# Mutating a nanobody against EthD

The target is the ethyl tert-butyl ether degradation protein EthD from Actinomycetes.

Target sequence: MIATDTTGSTDRTDRTDRTDPSDPAAAPARFIVLWERPTDPEAFERHYRDVHIPLAGKIPGLRSYAICDNPLPVRGEPYFRVAELRWDTMDDLRVGIASPEGDATAKDVEELQRYAECRSFVLGPFEELLEGLRG

Starting nanobody, numbered sequentially along the chain: QVQLQESGGGLVQAGGSLRLSCAASGSLSDAFGVGWYRQAPGKEREFVAAIFGGGSTYYADSVKGRFTISRDNAKNTVYLQMNSLKPEDTAVYYCAVLELYPRIRHYWGQGTQVTVSS

A model of the two together, with the target as the first chain:
Amino acid sequence: MIATDTTGSTDRTDRTDRTDPSDPAAAPARFIVLWERPTDPEAFERHYRDVHIPLAGKIPGLRSYAICDNPLPVRGEPYFRVAELRWDTMDDLRVGIASPEGDATAKDVEELQRYAECRSFVLGPFEELLEGLRG
Amino acid sequence: QVQLQESGGGLVQAGGSLRLSCAASGSLSDAFGVGWYRQAPGKEREFVAAIFGGGSTYYADSVKGRFTISRDNAKNTVYLQMNSLKPEDTAVYYCAVLELYPRIRHYWGQGTQVTVSS
């Protein structure tokens, strides 16, 4: 009965995760942006939705572009918006960021920075720790 | 700031070969990506090939098996070897360097014309 247990779930997740760009087993790659609260939220939001989103949406290979508004703070500085852009592989992310469309999006971040600071980083594969703890 | 200078373009017969070079004013060893793009008349600039910091390469489907990108770090130069050229490869070819940290910077060359006659 437990045949569809943890192994089945792990198999599906593992097929989408990657650790090395040269590895044929692709893992998703993500670009994360953490936006602080803007000095003028209405102007920021107008530009973000009217200009920034359409620009970023043109980036090649992009599989997902999602935002979370007003994430609930637990510890540290609160944020206004988290954005996640996702590709199927790290190489796809590299091509997307290097494209003319990626360049245009990066330049437009400077326009948004007139209103709000941001932090950003790229995520590759996660190391799964729970499996090792089950000894 | 990195400055890029392309060379090696020209006129070539279909089926022929050409080698493009892209010389950089600064070190390419820390670049996130280095690649070639092309723009045919009346069309948007499109990706051709890239080599990334770990040495992995990536090619547009239209050029796979015919084009090879390579890098010579000692010379701060990236090459595009173009074989079995077709009239459809006619375009201005641009070299591009991507820096990721501390912020994304794209450095484009001036472009070099490649014309493939039938």

All structures and binding effects here are computed, and none has been checked by experiment.

## 1. F52->L

The binder's F52, in CDR2, rests against the target's helical residues R94 and V95. With F52->L, predicted binding deteriorates versus the starting design, which remains the incumbent.

Leucine keeps R94 but loses V95, and the binder shifts, bringing its F32 to the target's L93 and its Y58 to D91. The lost hydrophobic contact may matter, but the movement blurs the cause.

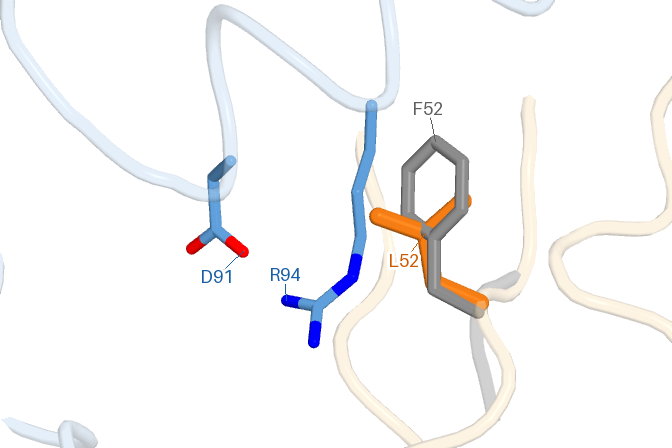
F52->L near target D91 and R94, with the old binder overlaid on the new pose (old side chain gray, new orange, target blue). Each close-up shows one of several predicted models, with close polar atoms joined by dashes; a bond that most other predictions lack is treated as absent in the text.

## 2. L100->I

L100, in the binder's CDR3, only grazes the target's V122. When L100->I is applied, binding should persist essentially unchanged, so the incumbent stays.

Isoleucine brushes the target's I97 instead, and the binder's S56 loses its hydrogen bond to D91. One light hydrophobic contact seems about as useful as the other.

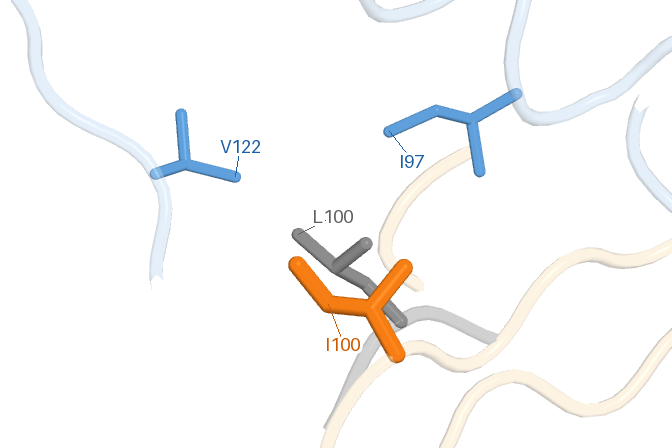
L100->I with target I97 and V122.

## 3. A31->V and H106->F

The binder's A31, in CDR1, has no lasting target contact. Its H106, in CDR3, lies against the target's A98 and D103 and hydrogen-bonds to D103. The pair A31->V and H106->F classifies as strongly affinity-enhancing in the prediction and becomes the incumbent.

The pose shifts, with V31 still making no stable contact. F106 keeps both neighbors but gives up the hydrogen bond. A less polar ring plausibly suits the methyl group of A98, though neither mutation is tested alone.

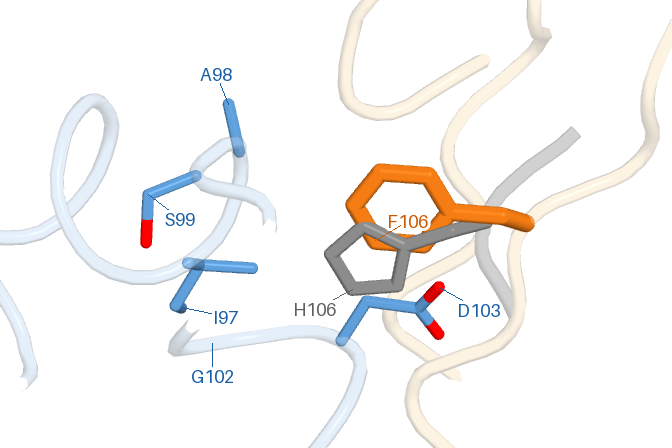
H106->F with target I97, A98, S99, G102 and D103.

## 4. R105->Q

The binder's R105, in CDR3, forms a salt bridge with the target's E110. Swap in R105->Q and the design is expected to bind much like the incumbent, which stays.

Neutral glutamine hardly reaches E110. The charge pair apparently adds little, as often happens when water competes for both partners.

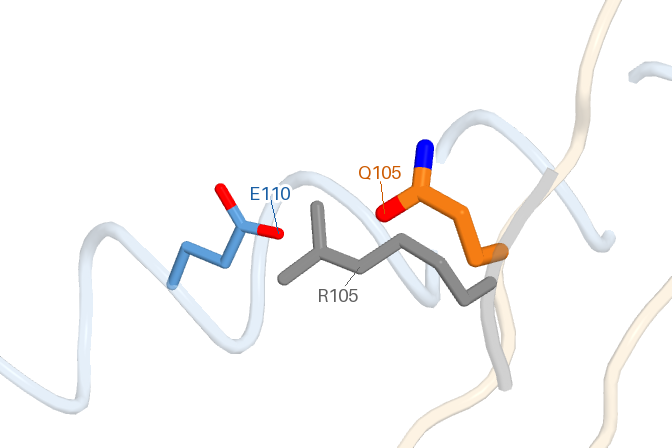
R105->Q with target E110.

## 5. I104->F

I104, in the binder's CDR3, sits against the target's hydrophobic F31, I97 and A106. With I104->F, predicted binding holds steady, and the incumbent is retained.

The ring keeps I97 and A106 but loses F31. Elsewhere, the binder's W108 gains a hydrogen bond to D103, while its R103 loses a salt bridge to E110. These changes may simply cancel.

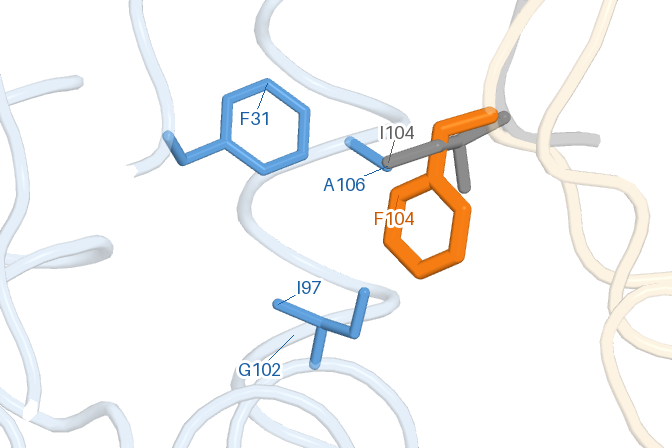
I104->F with target F31, I97, G102 and A106.

## 6. F106->G

The binder's F106 covers the target's A98 and D103. When F106->G is applied, binding should weaken sharply, so F106 stays.

Glycine makes no sustained contact, and the nanobody adopts a different pose. Removing the side chain probably takes away an anchor and may also loosen CDR3.

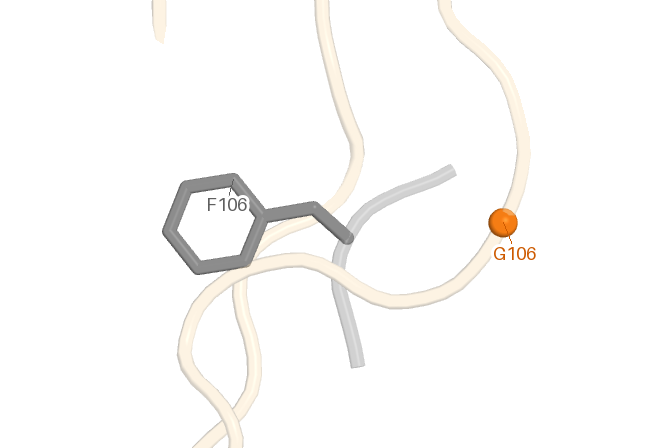
F106->G, with the old binder overlaid on the new pose and no target residue near enough to draw.

## 7. I104->W

The binder's I104 still contacts the target's F31, I97 and A106. The mutation I104->W classifies as affinity-enhancing in the prediction, giving a new incumbent.

In a shifted pose, tryptophan keeps those partners, adds G102 and T105, and hydrogen-bonds to the backbone of I97. The binder's R103 again loses its bridge to E110. Indole offers a broader surface than phenylalanine plus an NH donor, which likely explains the different result.

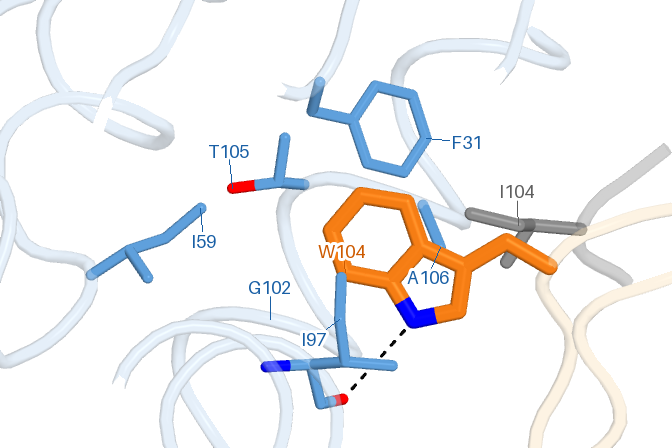
I104->W with target F31, I59, I97, G102, T105 and A106.

## 8. L98->I

The binder's L98, in CDR3, touches the target's A98. Swap in L98->I and the nanobody ends up a stronger predicted binder, so this design becomes the incumbent.

Isoleucine touches the same alanine, so the contacts do not explain the gain. Branching next to the backbone might help hold the base of CDR3 in shape.

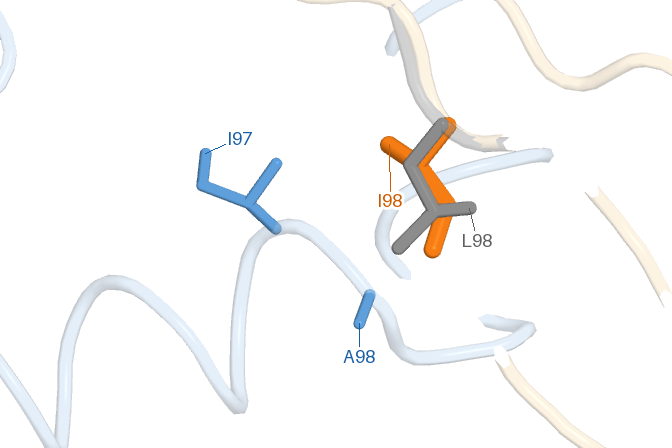
L98->I with target I97 and A98.

## 9. F52->M

In the current pose, the binder's F52 meets the target's R94 and A98. With F52->M, modeled binding stays level with the incumbent, and F52 is kept.

Methionine retains only R94, while the binder's Y58 gains packing and a hydrogen bond with D91, perhaps compensating. The ring appears dispensable in this background.

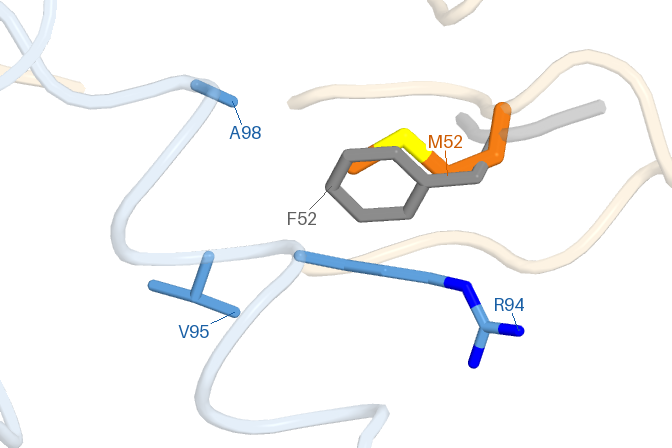
F52->M with target R94, V95 and A98.

## 10. I98->M

The binder's I98 leans on the target's A98. When I98->M is applied, binding should weaken, leaving the incumbent in place.

Methionine still reaches A98, but the pose shifts. A long, flexible side chain may brace this spot less well than compact isoleucine.

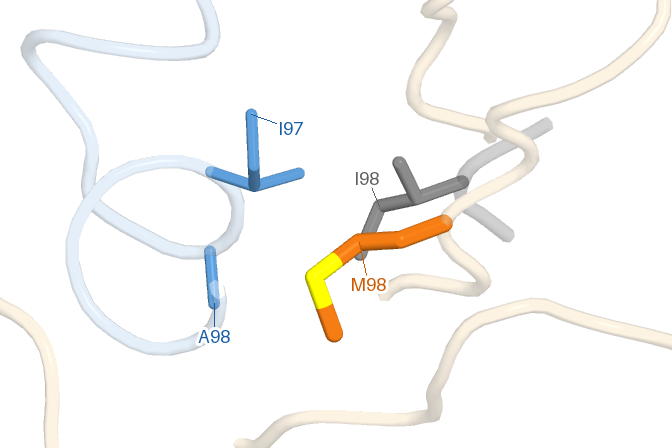
I98->M with target I97 and A98.

## 11. F32->Y and Y58->H

The binder's F32, in CDR1, contacts the target's R94 and I97, and its Y58, in CDR2, contacts V95. Together, F32->Y and Y58->H classify as affinity-neutral in the prediction and are not carried forward.

The binder moves, with Y32 keeping only I97 and H58 touching both V95 and D91. Contact seems to be redistributed along the helix without net gain.

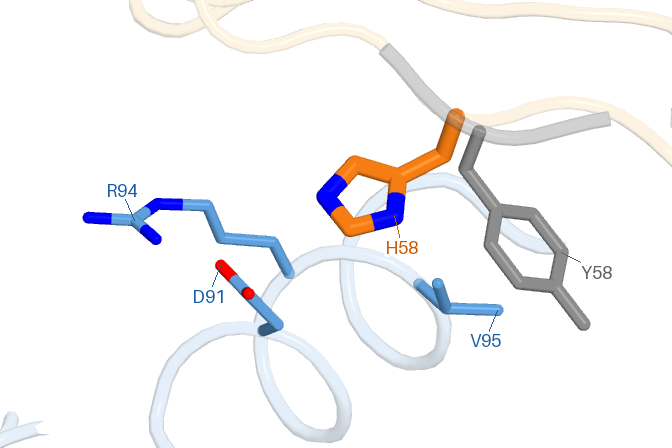
Y58->H with target D91, R94 and V95.

## 12. R105->Y

The binder's R105 pairs with the target's E110. Swap in R105->Y and expected binding is about that of the incumbent, which stays.

Tyrosine only skims E110. As with glutamine, losing the salt bridge seems to cost little, and the ring finds nothing substantial to cover.

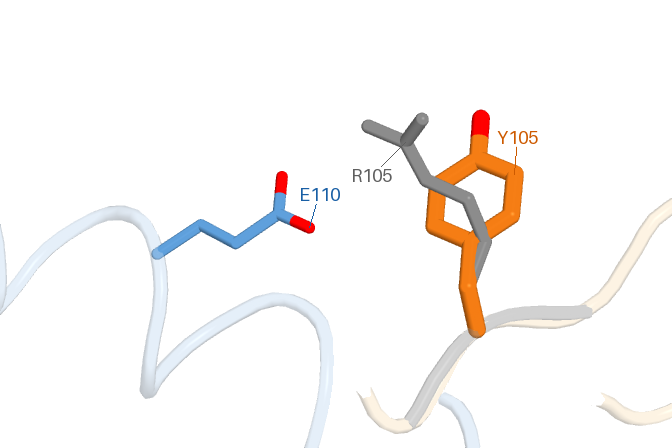
R105->Y with target E110.

## 13. L100->G and R105->Y

The binder's L100 now rests on the target's I97, while its R105 bridges to E110. With L100->G and R105->Y, predicted binding deteriorates greatly, and the incumbent stands.

The nanobody cannot be placed reliably, so new contacts cannot be assigned. Since R105->Y alone is tolerated, suspicion falls on glycine, by itself or in combination. It removes a hydrophobic side chain and may make the loop floppier.

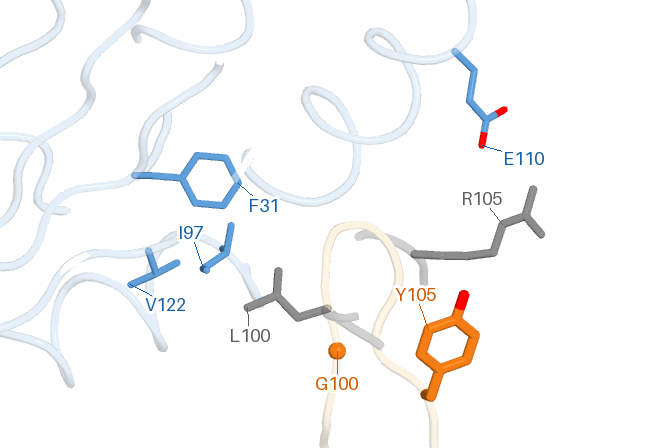
L100->G and R105->Y with target F31, I97, E110 and V122.

## 14. F52->I

The binder's F52 lies on the target's R94 and A98. When F52->I is applied, binding should remain about the same, so the incumbent is unchanged.

Isoleucine preserves both contacts, and the binder's Y58 gains a hydrogen bond to D91. An aliphatic group can apparently cover the alanine and the arginine's hydrocarbon stem adequately.

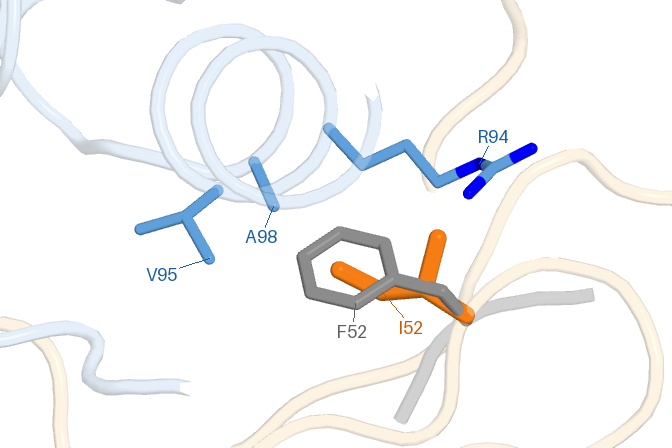
F52->I with target R94, V95 and A98.

## 15. S56->N

The binder's S56, in CDR2, no longer contacts the target consistently. The mutation S56->N classifies as affinity-neutral in the prediction, and serine stays.

The longer asparagine hydrogen-bonds to the target's D91. That bond probably just replaces ones both groups would make with water.

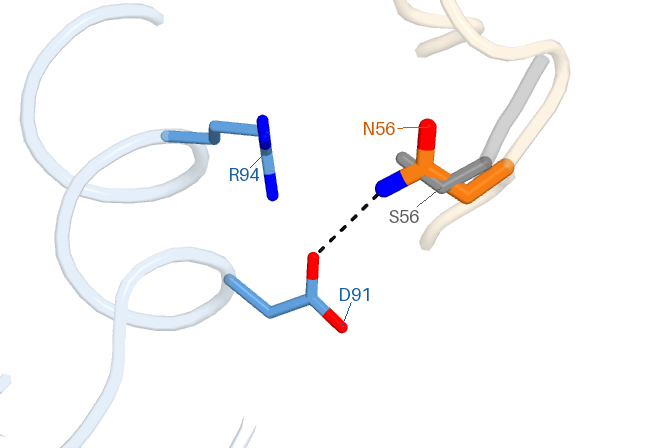
S56->N with target D91 and R94.

## 16. F106->L

The binder's F106 presses against the target's A98 and D103. Swap in F106->L and the design is predicted to bind just like the incumbent, which is retained.

Leucine keeps both partners and adds a backbone hydrogen bond to D103. The binder's Y37 and F47 also settle onto A98, and its I98 onto I97. Taken with the glycine result, this suggests that hydrophobic bulk matters more than aromaticity.

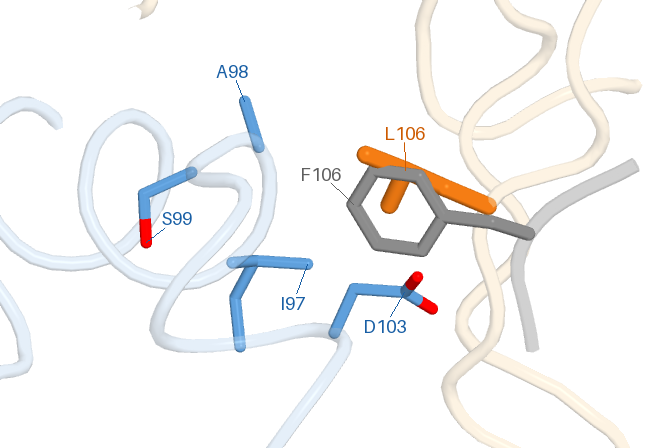
F106->L with target I97, A98, S99 and D103.

## 17. I98->V

The binder's I98 sits beside the target's A98. With I98->V, computed binding holds steady, and isoleucine stays.

Valine keeps that contact, while the binder's F106 gains the target's S99 and its L100 loses I97. Valine shares isoleucine's beta branch, which leucine and methionine lack, supporting the idea that shape matters here.

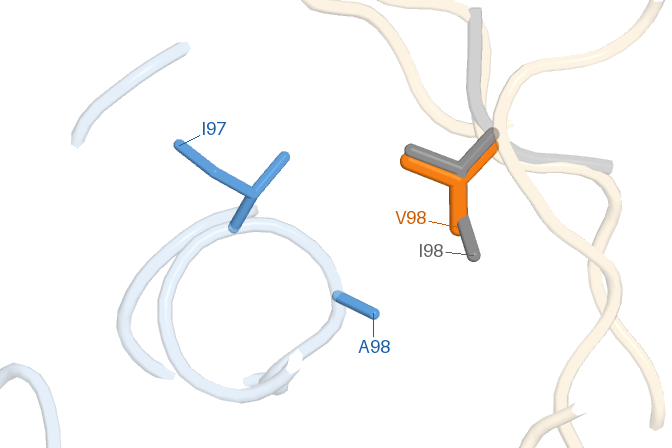
I98->V with target I97 and A98.

## 18. Y58->H

The binder's Y58 contacts the target's V95. When Y58->H is applied alone, binding should be little changed, so the incumbent stays.

Histidine still covers V95, suggesting that a smaller ring suffices.

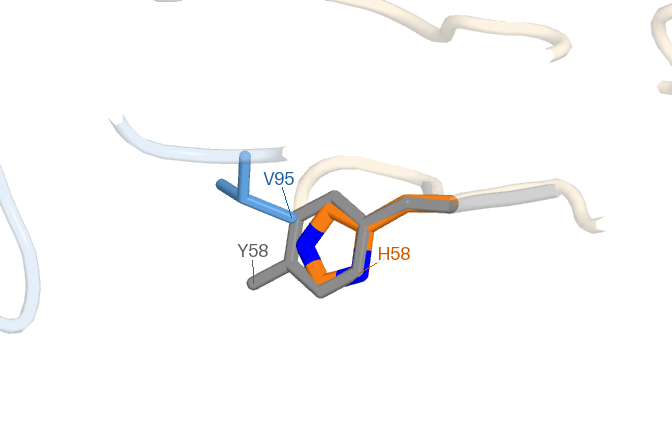
Y58->H with target V95.

## What EthD wants from a binder

The best design is design 8, carrying A31->V, L98->I, I104->W and H106->F. It is predicted to bind far better than the start, with a confidently modeled interface.

Its sequence: QVQLQESGGGLVQAGGSLRLSCAASGSLSDVFGVGWYRQAPGKEREFVAAIFGGGSTYYADSVKGRFTISRDNAKNTVYLQMNSLKPEDTAVYYCAVIELYPRWRFYWGQGTQVTVSS

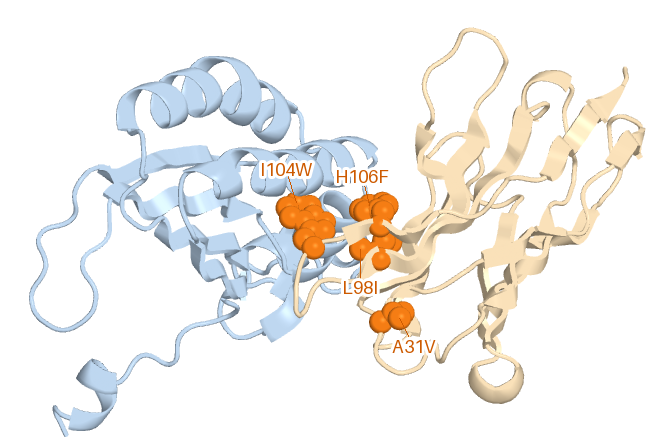
The final complex, with the target pale blue, the binder pale orange and the mutated side chains as orange spheres.

The predictions favor hydrophobic coverage of the target's helical surface around I97 and A98, mainly by CDR3. They prefer tryptophan at binder position 104, reaching from F31 to A106 and bonding to the I97 backbone. Position 106 wants phenylalanine or leucine over A98 and D103, position 98 a beta-branched isoleucine or valine, and position 100 apparently an aliphatic side chain near I97.

Around this core, the binder's F32, F52 and Y58 contact the target's R94 to A98 stretch and tolerate some substitution. Framework Y37 bonds to the target's A98 backbone and touches P100, while W108 meets D103, though neither is varied.

Polar contacts with the target's D91 and E110 bring little predicted benefit. The models argue against glycine at binder position 106 and probably 100, methionine at 98 and, at least in the starting background, leucine at 52.